# Designing a minibinder against RbfA

The surface this binder covers runs from an acidic stretch of helix, through a loop with exposed backbone, to strands bearing a leucine and a tyrosine. It belongs to the 30S ribosome-binding factor RbfA from a Chloroflexota bacterium. All structures and binding outcomes here are computed rather than measured.

Target sequence: MMARRIQRVEKNLQRIIGQIIDEELNPPGLVSVMDVTCDSGLTQARVAVSVYTKTDDVNPAVDYLAAHVGFIRHELSIRAKMRRTPKIRFILDTSLEDGQSMIDYIADLTDSR

Starting binder sequence: DPELEEIKREMREVIEELEAVGSPEAEVVRQKLEKVEIYEELAEENPLAREALIRQGRTVIRRAQ

The two are predicted to dock like this:
């Protein structure tokens, strides 16, 4: 029961956060929201993003998202019509095709609202 | 890429309509069109990049209508 509800919330957040970025923000490069993972209490949302750039440097896009977390969370509260919105943390999705799991080292870019 | 060409054409039409009424939203659409133009070559090599460009373009077109 709880897992199905959380999965529906996660998919909804993925869609809405992606729409906010597409509609309201212009990060350097191409940013896609790949996955959202929430805790069971829906107090934190970990947002995995992929970044495609013409350079090898994805840090400007990640820095941009971290700088706009407050804006994104505010828009999320409006669009998702949730009484309490989770804290948002952006992590870089470096999927198995990229060969490394560096996701956990990016947590300092997104935490503390 | 015929889908990206269609999206660019639609974005140009939206920009013209917005400029005709003096809307500042034309500049927002123009910035997204520039991104498509910069990254369309990457889309030929990367299906996920292609999907991202298509998604972003359609979102901005829909928002402007």
């Amino acid at each position: 029961m709880m897992a199905r509800r959380i999965q529906r919330v996660e998919k909804n957040l993925q869609r809405i956060i992606g729409q906010i970025i597409d509609e309201e923000l212009n990060p350097p490069g191409l940013v896609s929201v790949m996955d959202v993972t929430c805790d069971s209490g829906l107090t934190q949302a970990r947002v995995a993003v992929s970044v495609y750039t013409k350079t090898d440097d994805v840090n400007p896009a990640v820095d941009y998202l971290a700088a706009h977390v407050g804006f994104i969370r505010h828009e999320l509260s409006i669009r998702a019509k949730m009484r309490r919105t989770p804290k948002i943390r952006f992590i870089l999705d470096t999927s198995l095709e990229d060969g490394q799991s560096m996701i956990d080292y990016i947590a300092d870019l997104t935490d503390s609202r | 890429d015929p889908e990206l060409e269609e999206i660019k054409r639609e974005m140009r039409e939206v920009i013209e309509e917005l400029e005709a009424v003096g809307s500042p939203e034309a500049e927002v659409v123009r910035q997204k069109l520039e991104k498509v133009e910069i990254y369309e070559e990457l889309a030929e090599e990367n299906p996920l990049a292609r999907e991202a460009l298509i998604r972003q373009g359609r979102t901005v077109i829909r928002r402007a209508q």

The 65-residue binder meets RbfA with its second and third helices and the loop between them. Every mutation is in the binder, and each variant is built on the running best and compared with it.

1. What does Val60Ala do to binding? Val60, on helix 3, only grazes target Asp22. Prediction: Nothing. Alanine makes no lasting contact, and the valine probably contributes little. The starting design remains the running best.

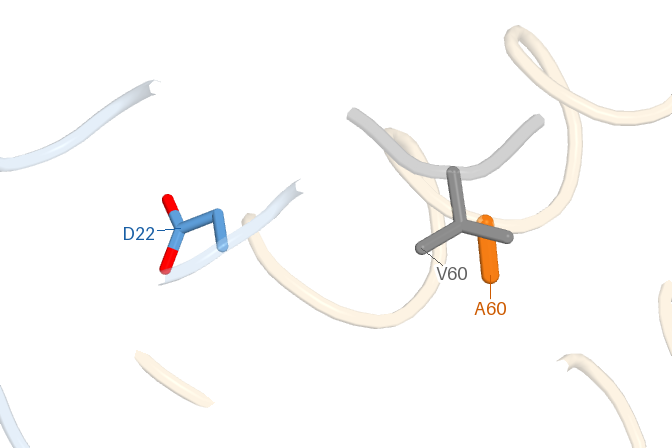
Val60Ala beside target Asp22, with the old side chain gray, the new one orange and target residues blue. Only one of the repeated predictions is pictured each time, with dashes for its possible hydrogen bonds; the text follows the consensus of the predictions, so the two can differ.

2. Is Ala49Lys neutral for binding? Ala49, on helix 3, rests against target Tyr52. Prediction: No, it is highly detrimental. The binder can no longer be placed reliably on RbfA. A long, charged side chain may not fit where a methyl group sits.

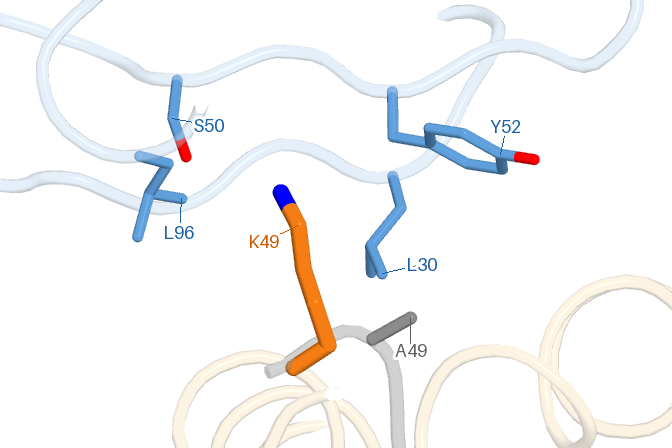
Ala49Lys with target Leu30, Ser50, Tyr52 and Leu96.

3. Does Ala49Phe, at the same spot against target Tyr52, weaken binding? Prediction: Yes, greatly. Phenylalanine touches target Leu30 and Tyr52, but binder Asn46 and Leu48 lose hold of that tyrosine. Since charged and hydrophobic replacements both fare badly, size is the likely problem.

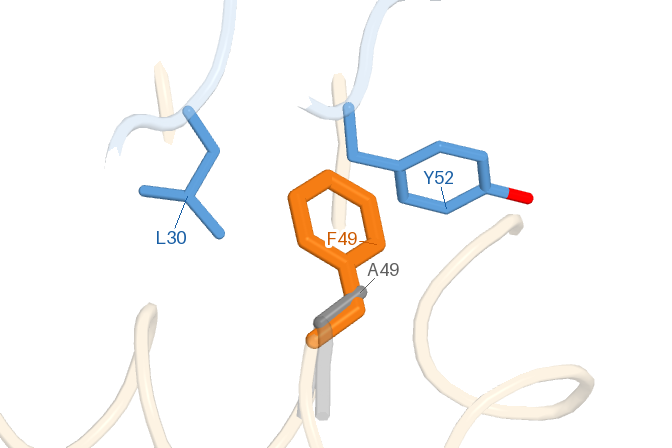
Ala49Phe with target Leu30 and Tyr52.

4. What word describes the effect of Leu48Phe on binding? Leu48, on helix 3, also leans on target Tyr52. Prediction: Improvement. The ring keeps that contact and reaches target Leu96, Met102, Tyr105 and Ile106, probably burying more hydrophobic surface. This becomes the running best.

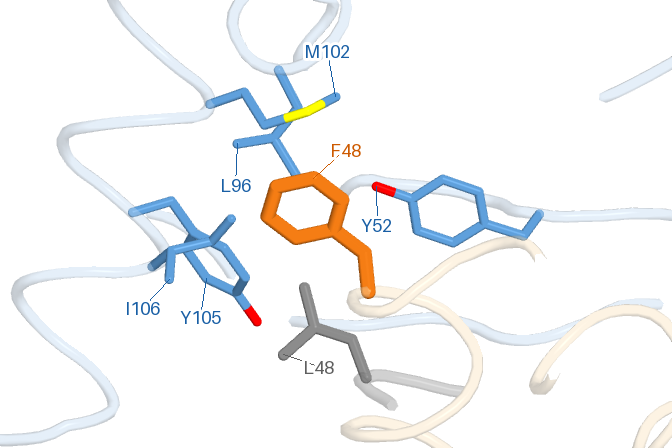
Leu48Phe with target Tyr52, Leu96, Met102, Tyr105 and Ile106.

5. Is Val14Leu/Lys32Arg/Thr59Arg a neutral change? Val14, on helix 1, has no stable target contact. Lys32, on helix 2, hydrogen-bonds to the backbone of target Asp22 and Leu25, while Thr59, on helix 3, lies against target Asp22 and Glu23. Prediction: No, it benefits binding. Leu14 and Arg32 behave like their predecessors, whereas Arg59 meets target Gln19 and forms a salt bridge with Asp22. That charge pairing may explain the gain, though it is not tested alone. All three mutations carry forward.

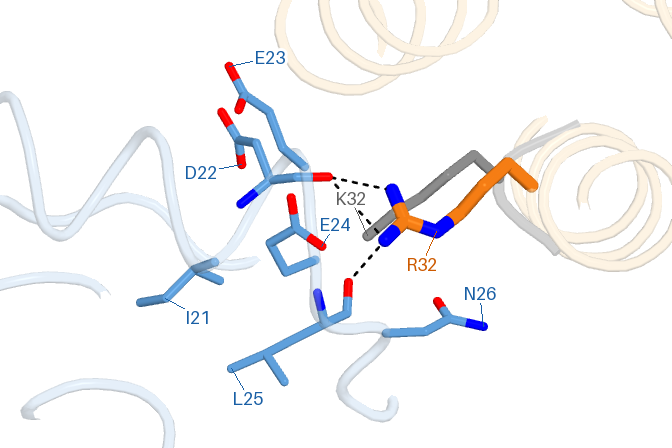
Lys32Arg with target residues Ile21 through Asn26.

6. Does Val28Arg/Arg32Lys/Gly57Ala weaken binding? Val28 on helix 2 and Gly57 on helix 3 have no regular target partners, and Arg32 bonds to the backbone of target Asp22 and Leu25. Prediction: No, it strengthens it. Arg28 forms a salt bridge with target Glu24 and hydrogen-bonds to the backbone of Glu23. The restored Lys32 bonds to the backbone of target Asp22, and Ala57 stays unengaged. Another positive charge by the acidic helix plausibly helps, as might alanine's preference for helices, but the effects cannot be separated. This is the new running best.

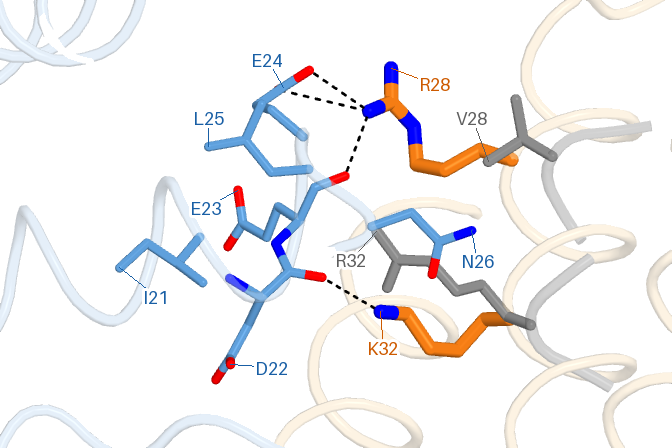
Arg32Lys and Val28Arg with target residues Ile21 through Asn26.

7. What effect does Arg28Ile/Ile38Glu/Glu45Asn have on binding? Along helix 2, Arg28 holds target Glu23 and Glu24, Ile38 brushes target Lys54, and Glu45 has no lasting target contact. Prediction: None. Ile28 gives up the salt bridge to target Glu24, Glu38 gains one to target Lys54, and Asn45 stays unengaged. Loss and gain may cancel, and the running best is unchanged.

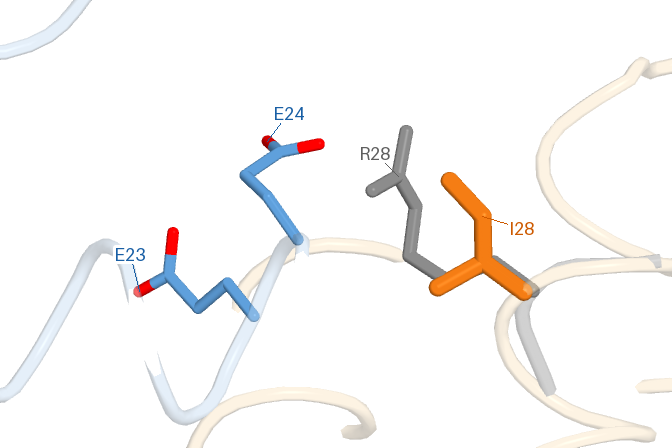
Arg28Ile with target Glu23 and Glu24.

8. Is Lys35Thr/Leu42Arg/Glu51Lys neutral for binding? On helix 2, Lys35 hydrogen-bonds to target Asn26 and the backbone of Pro27 and Gly29, and touches Leu30. Binder Leu42 sits against target Tyr52 and Thr53, while Glu51, on helix 3, skims target Ser32. Prediction: No, it is very harmful. Thr35 hardly reaches the target loop, Arg42 contacts target Tyr52 and Lys54, and Lys51 finds no partner. Losing the loop hydrogen bonds is a plausible cause, though any of the three mutations could contribute.

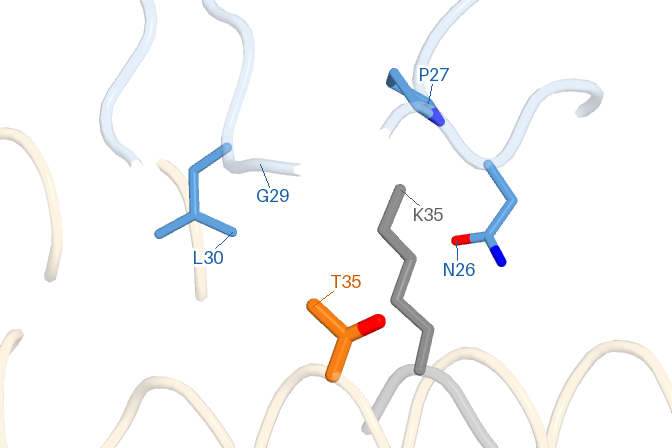
Lys35Thr with target Asn26, Pro27, Gly29 and Leu30.

9. Does Asn46Trp weaken binding? Asn46, in the binder's loop, nestles against target Tyr52. Prediction: Yes, severely. Tryptophan makes no stable contact with RbfA, which suggests it is too bulky to take the asparagine's place.

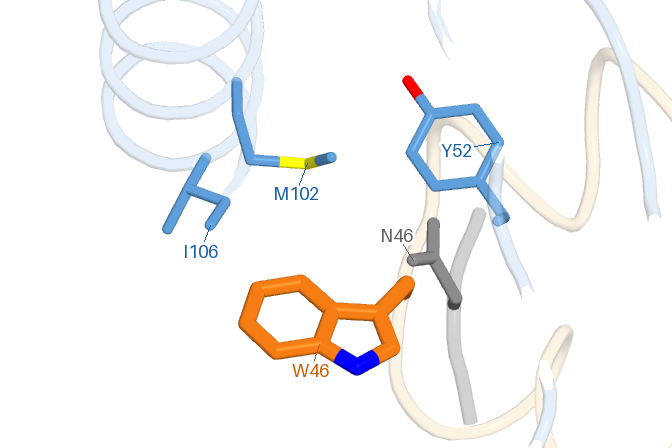
Asn46Trp with target Tyr52, Met102 and Ile106.

10. Which word sums up the binding effect of Ile38Thr/Tyr39Arg/Arg59Glu? Ile38 grazes target Lys54. Tyr39, on helix 2, bonds to the backbone of target Gly29 and lies across Leu30 and Lys54, while binder Arg59 engages target Gly18, Gln19 and Asp22. Prediction: Decline, and a steep one. The binder shifts position. Thr38 loses contact, Arg39 keeps target Gly29 and Leu30, and Glu59 bonds only to target Gln19. Placing a negative charge near target Asp22 probably hurts, but the other mutations may share the blame.

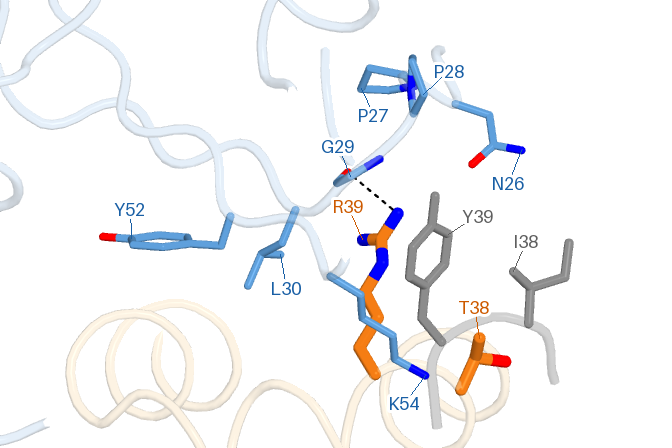
Tyr39Arg and Ile38Thr with target Asn26 through Leu30, Tyr52 and Lys54.

11. Is Lys32Ile/Ala49Gly/Leu53Ser a neutral change? Lys32 bonds to the backbone of target Asp22, Ala49 touches target Tyr52, and Leu53, on helix 3, covers target Leu30. Prediction: No, binding is far worse. No dependable bound arrangement emerges, so there are no contacts to explain why. Removing a hydrogen-bond donor and hydrophobic surface together may be too costly.

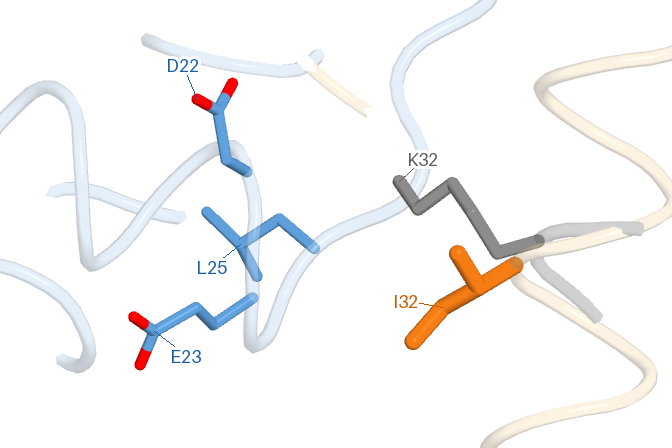
Lys32Ile, overlaid on the earlier design's pose, with target Asp22, Glu23 and Leu25.

12. Does Lys35His weaken binding? Lys35 bonds to target Asn26, Pro27 and Gly29 and touches Leu30. Prediction: No, binding looks unaffected. Histidine rests on target Asn26 and keeps the Gly29 backbone bond, while binder Lys32 gains bonds to target Leu25 and Asn26, perhaps compensating. The running best keeps Lys35.

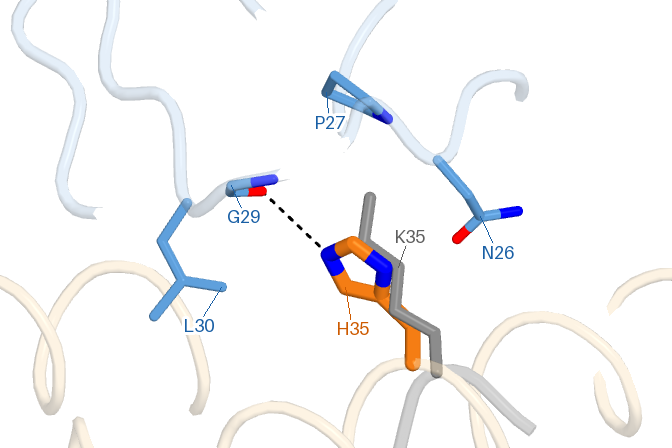
Lys35His with target Asn26, Pro27, Gly29 and Leu30.

13. In brief, what is the binding consequence of Leu53Phe? Leu53 sits against target Leu30. Prediction: A large decline. The modelled binder finds no convincing position. Both residues are hydrophobic, so the ring's size or shape is the likely obstacle.

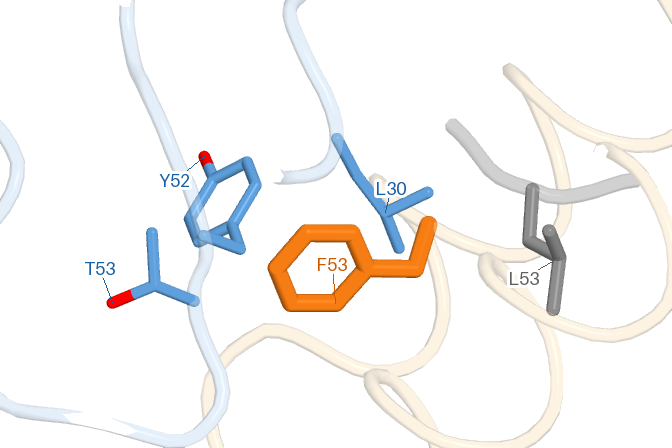
Leu53Phe, overlaid on the earlier design's pose, with target Leu30, Tyr52 and Thr53.

14. Is Arg55Gln neutral for binding? Arg55, on helix 3, forms a salt bridge with target Asp22 and hydrogen-bonds to target Ser32 and the Val31 backbone. Prediction: No, it is detrimental. Glutamine only brushes target Asp22. Shorter and uncharged, it seems unable to link the target's helix and strand.

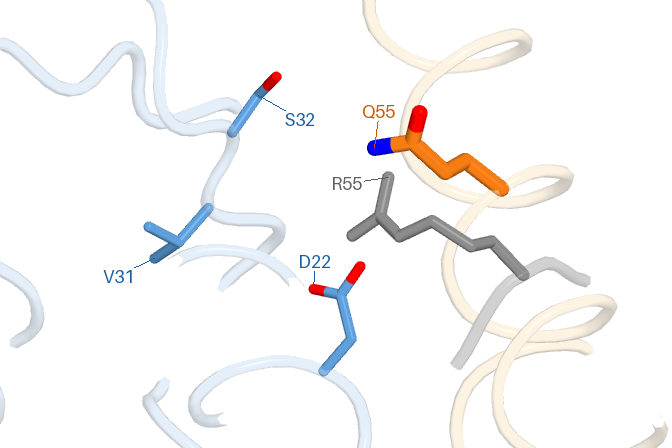
Arg55Gln with target Asp22, Val31 and Ser32.

15. Does Arg55Lys weaken binding? It replaces the same partner of target Asp22, Val31 and Ser32. Prediction: Yes, it does. Lysine keeps the charge yet makes no lasting contact, suggesting that this site depends on the reach and branched hydrogen-bonding tip of arginine.

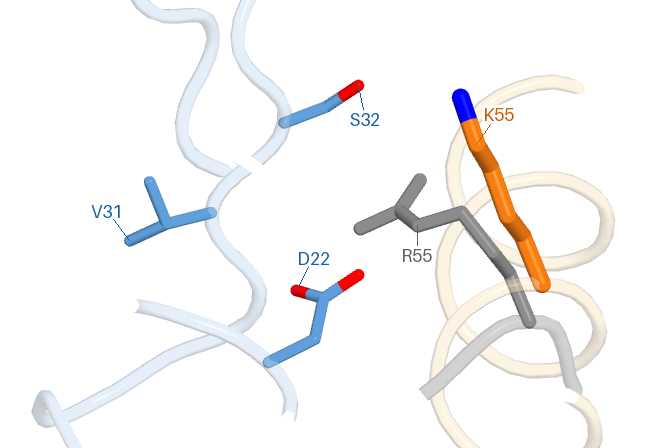
Arg55Lys with target Asp22, Val31 and Ser32.

16. What word captures the binding effect of Lys35Trp/Phe48Trp/Ala52Tyr? Lys35 bonds to the target loop, and Phe48 now touches target Tyr52 and Leu96. Binder Ala52, on helix 3, skims target Leu30 and Ser32. Prediction: Decline, by a wide margin. Trp35 keeps a hydrogen bond only to target Pro27, and Trp48 trades target Leu96 for Leu30. The binder's new tyrosine bonds to the backbone of target Val31, while binder Arg55 loses target Val31 and Ser32. Crowding is plausible, though no single mutation can be blamed.

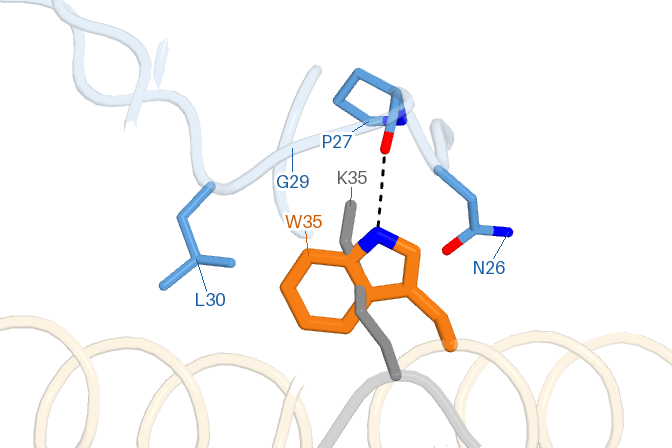
Lys35Trp with target Asn26, Pro27, Gly29 and Leu30.

17. Does Ile38Leu weaken binding? Ile38 makes only glancing contact with target Lys54. Prediction: No, binding looks much the same. Leucine settles against that lysine, apparently adding little, and the running best keeps Ile38.

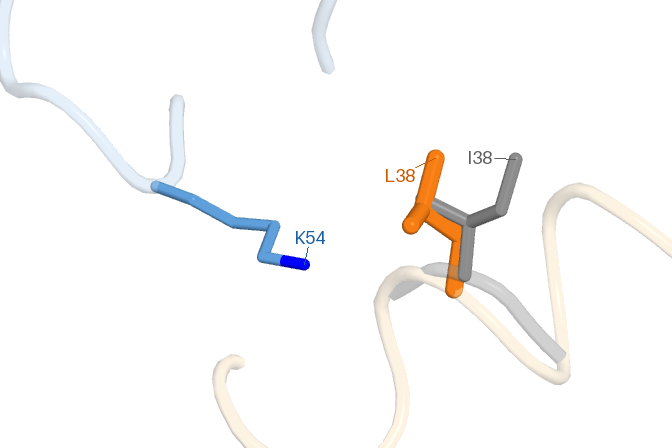
Ile38Leu with target Lys54.

The best design overall is variant 6, which differs from the start by Val14Leu/Val28Arg/Leu48Phe/Gly57Ala/Thr59Arg. It is predicted to bind far better than the starting design, and its interface is modelled with confidence.

Final binder sequence: DPELEEIKREMRELIEELEAVGSPEAERVRQKLEKVEIYEELAEENPFAREALIRQARRVIRRAQ

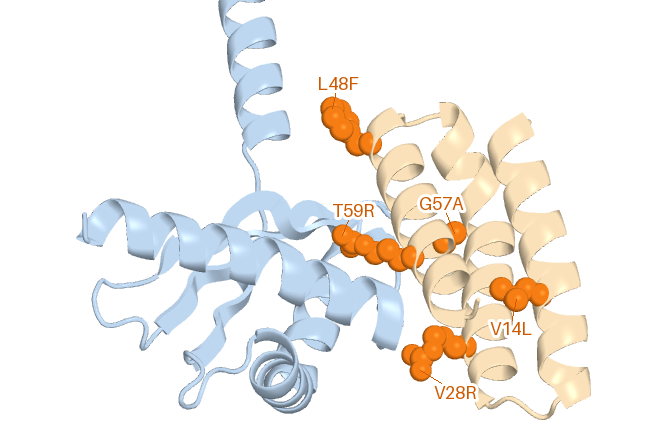
The final complex, with the target pale blue, the binder pale orange and side chains that differ from the start as orange spheres.

So what does RbfA want from a binder? Along its acidic helix, the predictions favor positive charge. The clearest case is binder Arg55, which neither glutamine nor lysine matches. Binder Arg28 and Arg59 join Arg63 in pairing with the target's acids, although both arrive alongside other mutations. At the target loop, the predictions favor hydrogen-bond donors: binder Lys32, Tyr39 and Lys35, with histidine tolerated at 35.

Around target Leu30 and Tyr52, the models prefer a close, largely hydrophobic fit: phenylalanine at binder position 48, the only gain traced to a single mutation, with a small alanine at 49, leucine at 53 and asparagine at 46. Binder positions 38 and 60 accept modest changes. The predictions argue against extra bulk at 46, 49 and 53 and, more tentatively, against a short side chain at 35 or a negative charge at 59.